# Binder mutations at the surface of YbcV

The target is YbcV, an uncharacterized protein from Escherichia coli.

Target sequence: MAQVAIFKEIFDQVRKDLNCELFYSELKRHNVSHYIYYLATDNIHIVLENDNTVLIKGLKKVVNVKFSRNTHLIETSYDRLKSREITFQQYRENLAKAGVFRWITNIHEHKRYYYTFDNSLLFTESIQNTTQIFPR

The starting minibinder has 70 residues: MSEEEKKEARRKKRKEQKKQLKLLAKYVLKQSSPDANPKSPFYIKPKDAITFLEFILEQYLKLEEEEEAD

Predicted structure:
């Protein structure tokens, strides 16, 4: 319970200030190895270095994930989100149409892996300070 | 759009959302079953699967409540 509140605050902080360096340093300070974002239900599954886990319940409406492999839609939607042409909810919906079931952000590698429902790797993103998209 | 058309659109959306939740529940059960490979990056520990399934059920019940109110 207290641990859930800590991680919720870390995610809330980055949503406000977009400070990727602070976000990653805070997750590292709390011994986070990686987190898994489930697109359909907006929930975050945080995995610690000791292999313990914390689930943050999603707050957004359920979206339908298609059986698709549309990497072009992922890339164009990412660009449109960064340019503020679409909202995060629209980004979620576009990724769902593209076939993204979940993504895994590895904190130490600074990489994000995008997977289909059948666990196929669609796309790997190298995370940079100012271009990071966060579940919000 | 008429009120009846709006209501039908909401019903179709909820039906699709319920289908997605069932699919996700099947995924969680598959990735946490005794036959699942615990070394797989897709593996879900049974403890986490229970929590995940509880959350999925909560979302499903919310959709049922919305349907009843509509």
């Amino acid at each position: 319970m207290a641990q859930v509140a800590i991680f919720k605050e870390i995610f809330d902080q980055v949503r406000k200030d977009l400070n990727c360096e602070l976000f990653y340093s805070e997750l590292k300070r709390h011994n986070v190895s990686h987190y898994i974002y489930y697109l359909a239900t907006d929930n975050i599954h945080i995995v610690l270095e000791n292999d313990n886990t914390v689930l943050i319940k999603g707050l957004k409406k359920v979206v339908n994930v298609k059986f698709s492999r549309n990497t072009h839609l992922i890339e164009t939607s990412y660009d449109r989100l960064k340019s503020r042409e679409i909202t995060f909810q629209q980004y979620r919906e576009n990724l769902a149409k593209a076939g993204v079931f979940r993504w895994i952000t590895n904190i130490h590698e600074h990489k994000r892996y995008y997977y289909t429902f059948d666990n196929s790797l669609l796309f790997t993103e190298s995370i940079q300070n100012t271009t990071q998209i966060f579940p919000r | 759009m008429s009120e009846e058309e709006k209501k039908e659109a909401r019903r179709k959306k909820r039906k699709e959302q319920k289908k997605q939740l069932k699919l996700l529940a099947k995924y969680v059960l598959k990735q946490s079953s005794p036959d699942a490979n615990p070394k797989s990056p897709f593996y879900i520990k049974p403890k986490d699967a229970i929590t995940f399934l509880e959350f999925i059920l909560e979302q499903y019940l919310k959709l049922e409540e919305e349907e009843e109110a509509d």

The site on YbcV includes a helical stretch at Ala40 and Thr41, strand residues such as Tyr38, Asn43, Leu55, Phe101 and Arg102, and loops bearing Lys57, Val62, Val65 and Asn119. The binder meets it with two helices and their connecting loop.

All structures and outcomes here come from computation, with nothing measured in an assay. Each candidate is made from the best design so far, the incumbent, and compared with it. Mutations carry forward only when their candidate becomes the incumbent.

## 1. Q20N and F52L

What are Q20N and F52L expected to do to binding? They greatly weaken predicted binding.

In binder helix 1, the shorter Asn20 keeps a hydrogen bond to the backbone of target Val65 but stops packing against Ala40, Val62 and Val65. In helix 2, Leu52 touches target Leu55 instead of Tyr38. Lost reach and lost aromatic packing may both matter.

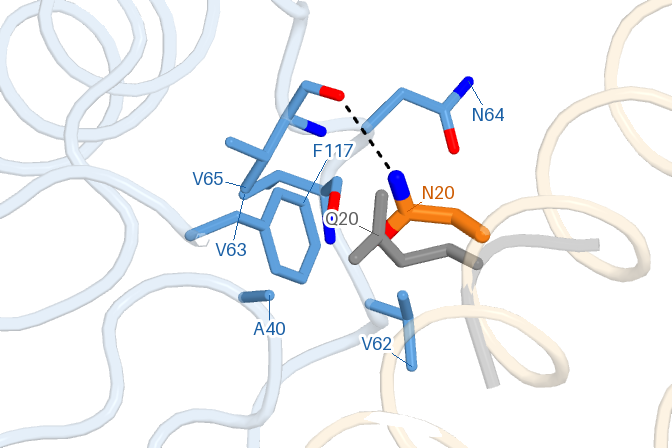
Q20N near target Ala40, Val62, Asn64 and Val65, with the old side chain gray, the new one orange and target residues blue. The close-ups each come from a single predicted structure, whose polar contacts are dashed; the text follows the consensus of the predictions, so the two can differ.

## 2. F42Q and K45R

True or false: F42Q with K45R strengthens modelled binding. False; predicted binding is essentially unchanged.

In the binder's loop, Gln42 stays against target Arg102 and Asn119 but leaves Tyr115. Binder Arg45 trades lysine's salt bridge and hydrogen bond with target Asp51 for contacts with Asn52 and Thr53. The gains may offset the losses.

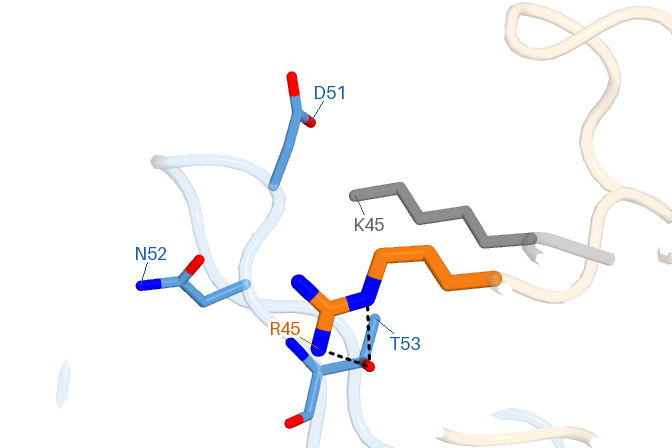
K45R beside target Asp51, Asn52 and Thr53.

## 3. Q20F and Q31L

Is the Q20F and Q31L candidate predicted to bind less well than the incumbent? No, comparable binding is expected.

Binder Phe20 covers the same target residues as glutamine, and its ring perhaps compensates for the missing hydrogen bond to Val65. Position 31, also in helix 1, only grazes the target as either residue.

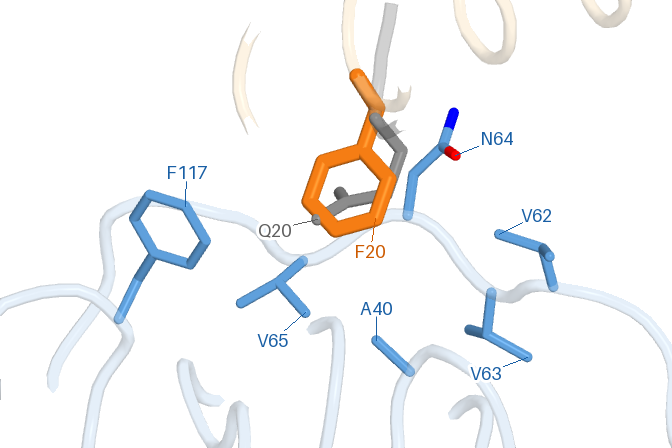
Q20F among target Ala40, Val62, Asn64 and Val65.

## 4. D48H

Which direction does computed affinity move with D48H? Nowhere; predicted affinity stays about level.

In binder helix 2, Asp48 hydrogen-bonds to target His45 and Thr53. Histidine keeps the Thr53 bond and rests against that residue, suggesting that the His45 bond is dispensable.

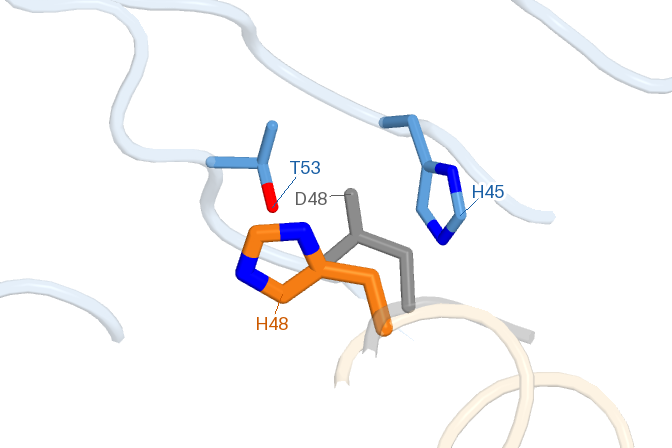
D48H beside target His45 and Thr53.

## 5. Y27Q and F42D

Could Y27Q and F42D boost modelled affinity? No, they are predicted to reduce it.

Tyr27 in binder helix 1 lies against target Phe101, Phe117 and Asn119, hydrogen-bonding to the last. Glutamine retains only Phe101. Binder Asp42 forms a salt bridge with target Arg102 but gives up phenylalanine's packing. The charge pair apparently cannot make up for removing both rings.

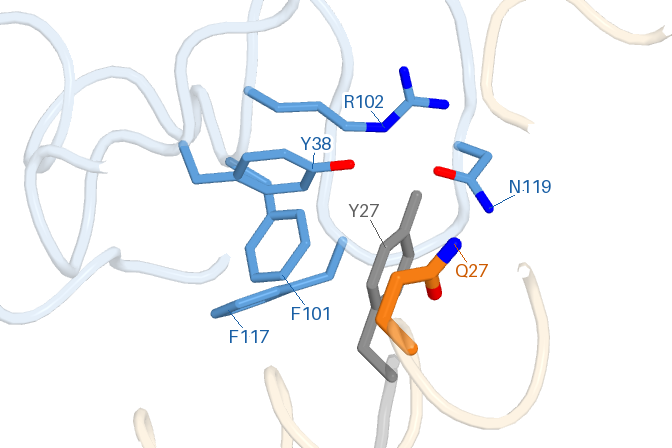
Y27Q near target Phe101, Phe117 and Asn119.

## 6. Y27N and K45I

Hypothetically, would Y27N and K45I make computed binding worse or better? Worse, according to the prediction.

Binder Asn27 still touches target Phe101 and Phe117, but bonds to Arg102 instead of Asn119. The binder's nonpolar Ile45 cannot reproduce lysine's polar links to target Asp51. Either mutation could be responsible, although both candidates lacking Tyr27 have fallen behind.

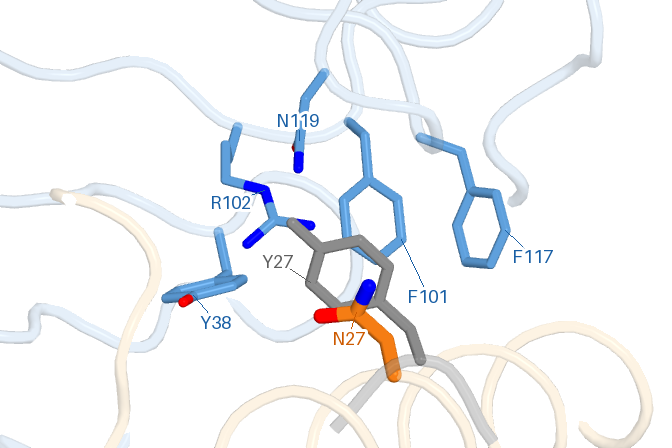
Y27N near target Phe101, Arg102, Phe117 and Asn119.

## 7. Y27W and K45W

What are Y27W and K45W expected to do to binding? They weaken predicted binding sharply.

The incumbent uses these positions to reach target Phe101, Phe117, Asn119 and Asp51. The candidate cannot be placed reliably on the target, so there are no new contacts to interpret. Crowding by tryptophan is only a possibility.

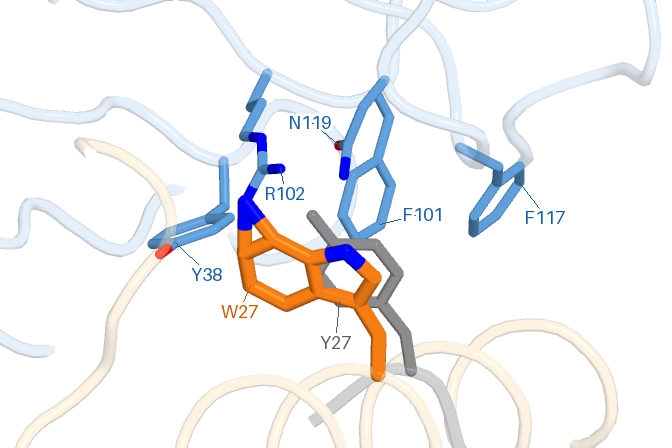
Y27W with target Tyr38, Phe101, Phe117 and Asn119.

## 8. P41I

True or false: P41I strengthens modelled binding. True, predicted binding improves, and this candidate becomes the incumbent.

Pro41 in the binder's loop only brushes target Arg102 and Ile104, whereas isoleucine settles against Tyr115. The gain may come from this hydrophobic contact, or from releasing proline's constraint on the backbone.

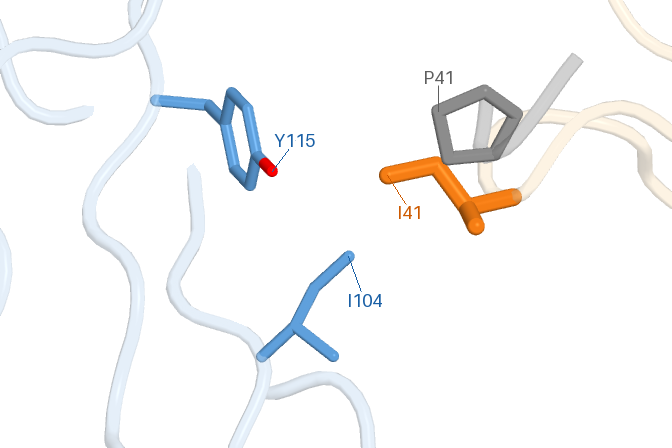
P41I beside target Ile104 and Tyr115.

## 9. F42Y and F55E

With F42Y and F55E, is weaker binding predicted? Yes, much weaker binding is expected.

Binder Tyr42 gains a hydrogen bond to the backbone of target Asn119 but loses Tyr115. In helix 2, Glu55 bonds to target Asn43 and stays against Lys57, without phenylalanine's packing against Thr41 and Gly58. Partly burying a carboxylate may be costly, though neither mutation is tested alone.

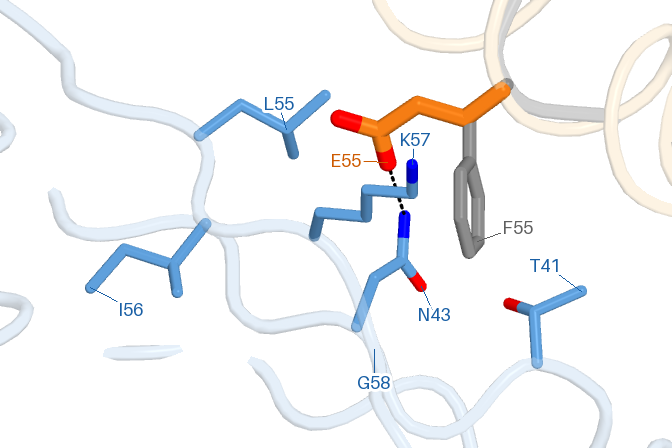
F55E among target Thr41, Asn43, Lys57 and Gly58.

## 10. Q17E and F55S

Which direction does computed affinity move with Q17E and F55S? Upward in the prediction, so both join P41I in the incumbent.

In binder helix 1, Glu17 stays against target Val62 but loses the hydrogen bond to its backbone, while its own backbone bonds to target Asn64. Binder Ser55 replaces the ring's broad packing with a hydrogen bond to target Asn43, still touching Lys57.

Glutamate at binder position 55 has those same partners, so these contacts do not explain the opposite outcomes. A small neutral group may fit more easily, but the accompanying mutations also differ.

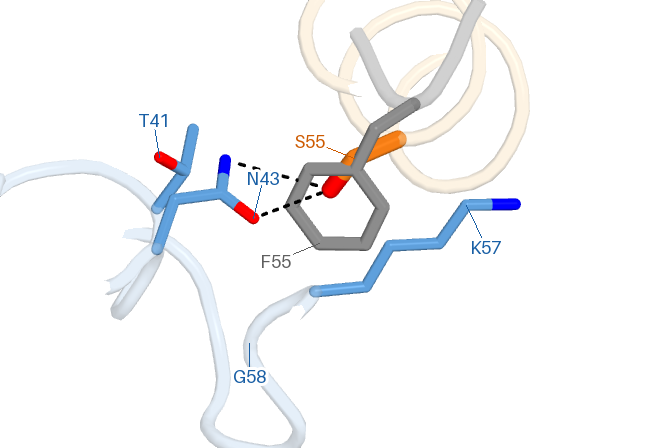
F55S among target Thr41, Asn43, Lys57 and Gly58.

## 11. Q20T and F42H

Could Q20T and F42H boost modelled affinity? No, binding is expected to stay level.

Binder Thr20 leaves target Ala40, keeps the bond to the Val65 backbone and adds another to Asn64. Binder His42 preserves ring packing against target Tyr115 and Asn119 while hydrogen-bonding to Arg102. New hydrogen bonds may yield little because they replace bonds to water.

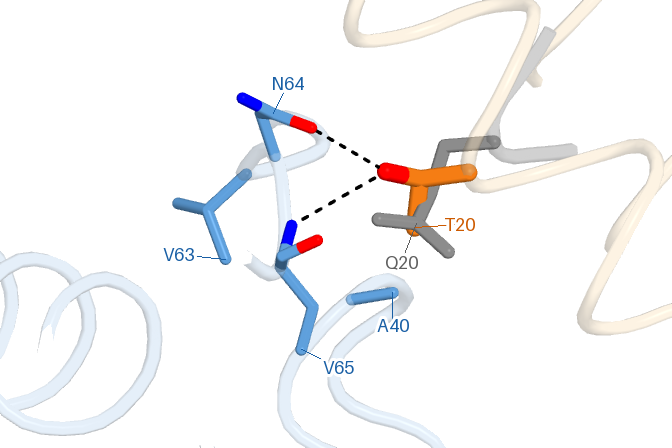
Q20T near target Ala40, Asn64 and Val65.

## 12. E16G and L21I

Hypothetically, would E16G and L21I make predicted binding worse or better? Neither, by the computed result.

Both sit in binder helix 1. Position 16 scarcely reaches target Asn64 before or after, and Ile21 takes over leucine's hydrophobic contact with target Val62, so little changes locally.

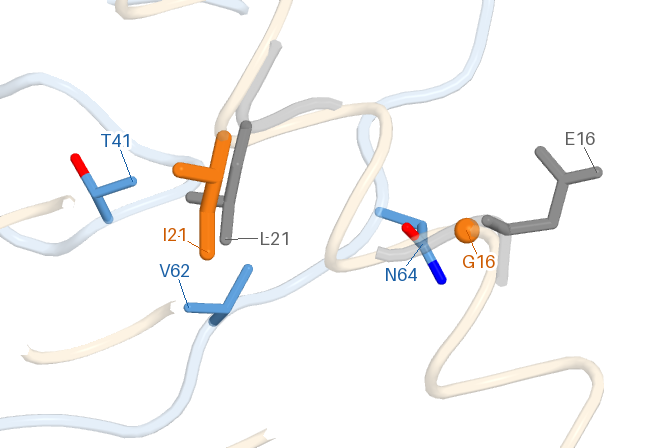
L21I and E16G near target Thr41, Val62 and Asn64.

## 13. L24Y and F42H

What are L24Y and F42H expected to do to binding? They strengthen predicted binding, and both enter the incumbent.

Leu24 in binder helix 1 touches target Thr41 and Phe101. Tyrosine extends that packing to Tyr38 and Ala40 and hydrogen-bonds to the backbones of Ala40 and Phe101. Binder His42 again adds a bond to target Arg102. Since F42H brings no net gain alongside Q20T, Tyr24 is the likelier contributor, though this pair does not isolate it.

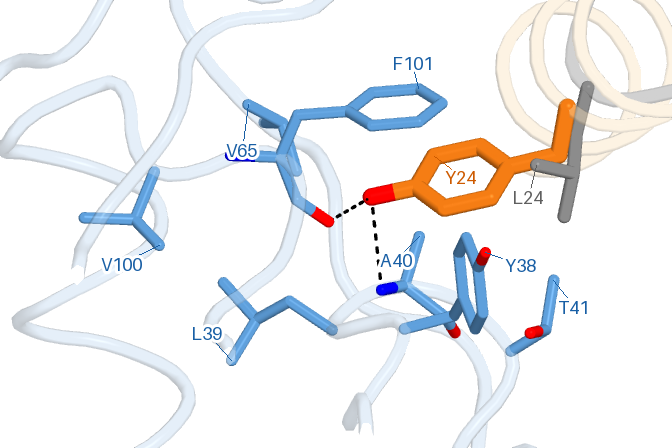
L24Y among target Tyr38, Ala40, Thr41 and Phe101.

## 14. D48V

True or false: D48V strengthens predicted binding. False; modelled binding holds steady.

Binder Val48 cannot make aspartate's hydrogen bonds to target His45 and Thr53, but it remains against His45 and Leu55. Together with D48H, this suggests that the position does not need a negative charge.

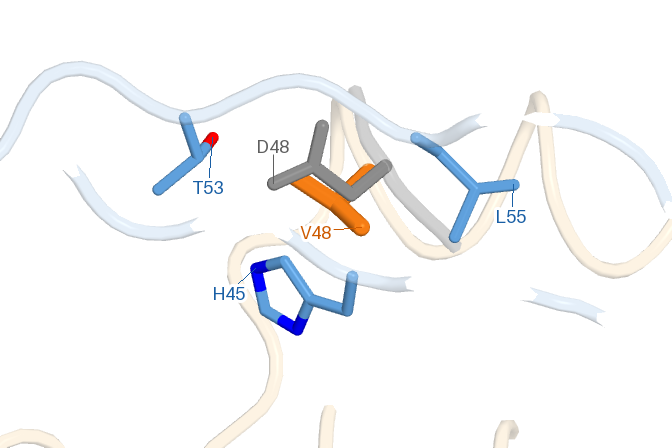
D48V beside target His45, Thr53 and Leu55.

## 15. Y24H

Is the Y24H candidate predicted to bind less well than the incumbent? Yes, weaker binding is expected.

Binder His24 still contacts target Tyr38, Thr41 and Phe101, and bonds to Thr41. It loses the Ala40 packing and the bonds to the target backbone, probably because the shorter side chain cannot reach as far as tyrosine's hydroxyl.

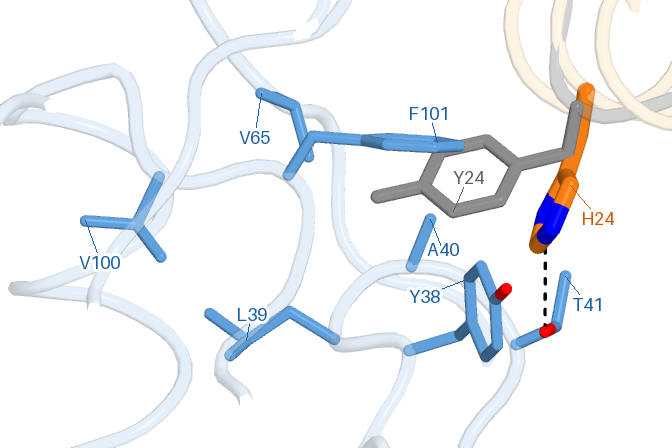
Y24H among target Tyr38, Ala40, Thr41 and Phe101.

## 16. L23I

Which direction does computed affinity move with L23I? It is predicted to stay put.

In binder helix 1, Leu23 touches target Phe101 and Phe117, while isoleucine keeps only Phe117. The loss may be tolerated because binder Tyr24 and Tyr27 also cover target Phe101.

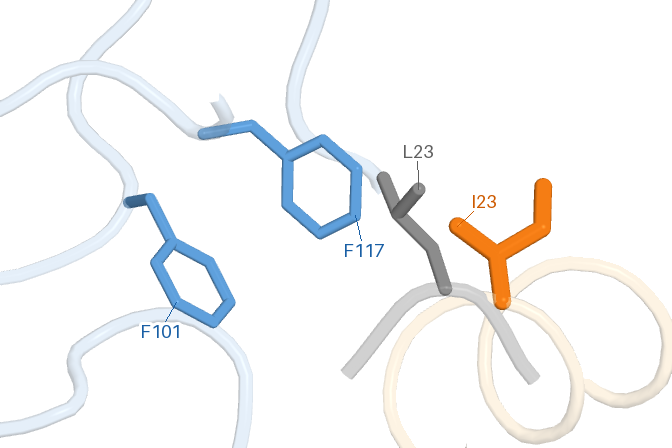
L23I beside target Phe101 and Phe117.

## 17. Y24F

Could Y24F boost modelled affinity? No, it is predicted to reduce binding greatly.

This mutation removes only a hydroxyl. Binder Phe24 stays against target Tyr38, Thr41 and Phe101, but loses the Ala40 packing and the hydrogen bonds to the Ala40 and Phe101 backbones. Those bonds therefore seem central to tyrosine's value. Histidine's bond to target Thr41 may explain its milder setback.

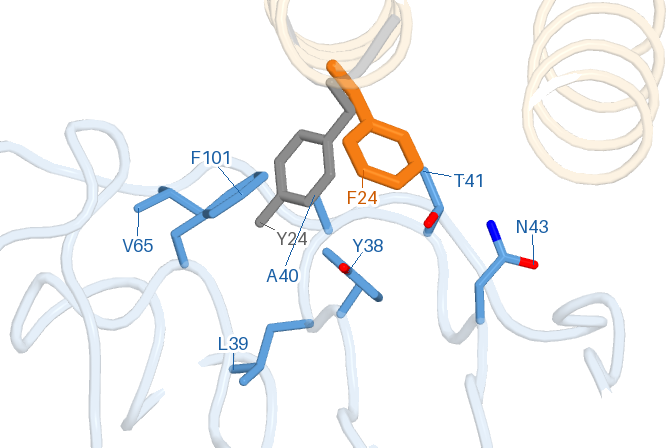
Y24F among target Tyr38, Ala40, Thr41 and Phe101.

## What YbcV wants from a binder

The best design is candidate 13, carrying Q17E, L24Y, P41I, F42H and F55S. It is predicted to bind far better than the start, with a confidently modelled interface.

Its sequence: MSEEEKKEARRKKRKEEKKQLKLYAKYVLKQSSPDANPKSIHYIKPKDAITFLESILEQYLKLEEEEEAD

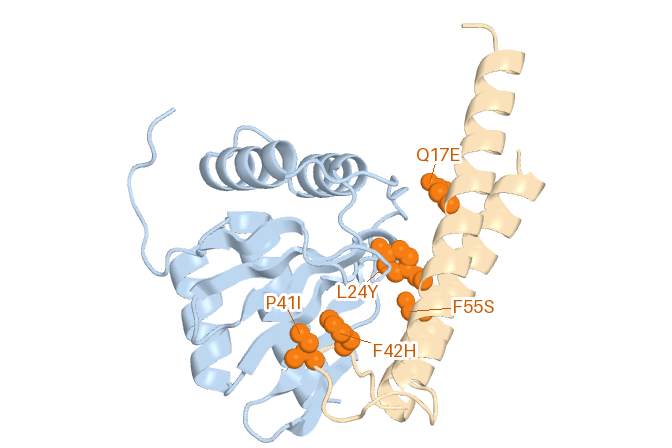
The whole final complex, with the target pale blue, the binder pale orange and side chains that differ from the start as orange spheres.

The predictions most clearly favor tyrosine at binder position 24, where the ring meets target Tyr38 and Phe101 and the hydroxyl reaches the target backbone. They also support keeping binder Tyr27 against target Phe101, Phe117 and Asn119, although that evidence comes from paired mutations.

In the binder's loop, they favor isoleucine over proline at 41, even though its contact with target Tyr115 is not evident in the final complex. Histidine at binder position 42 is compatible with target Arg102 and Tyr115. Along helix 2, the favored design holds Phe52 against target Tyr38 and small, neutral Ser55 beside target Asn43, while binder Glu54 and Glu58 pair with target Lys57. None of these helix 2 choices is tested alone.

Binder positions 23 and 48 tolerate the replacements tried, and 16, 21 and 31 appear to as well. At 20, glutamine, phenylalanine and threonine all appear acceptable. The predictions argue against phenylalanine or histidine at 24, and against the pairs that replace Tyr27, combine Asn20 with Leu52, or combine Tyr42 with Glu55.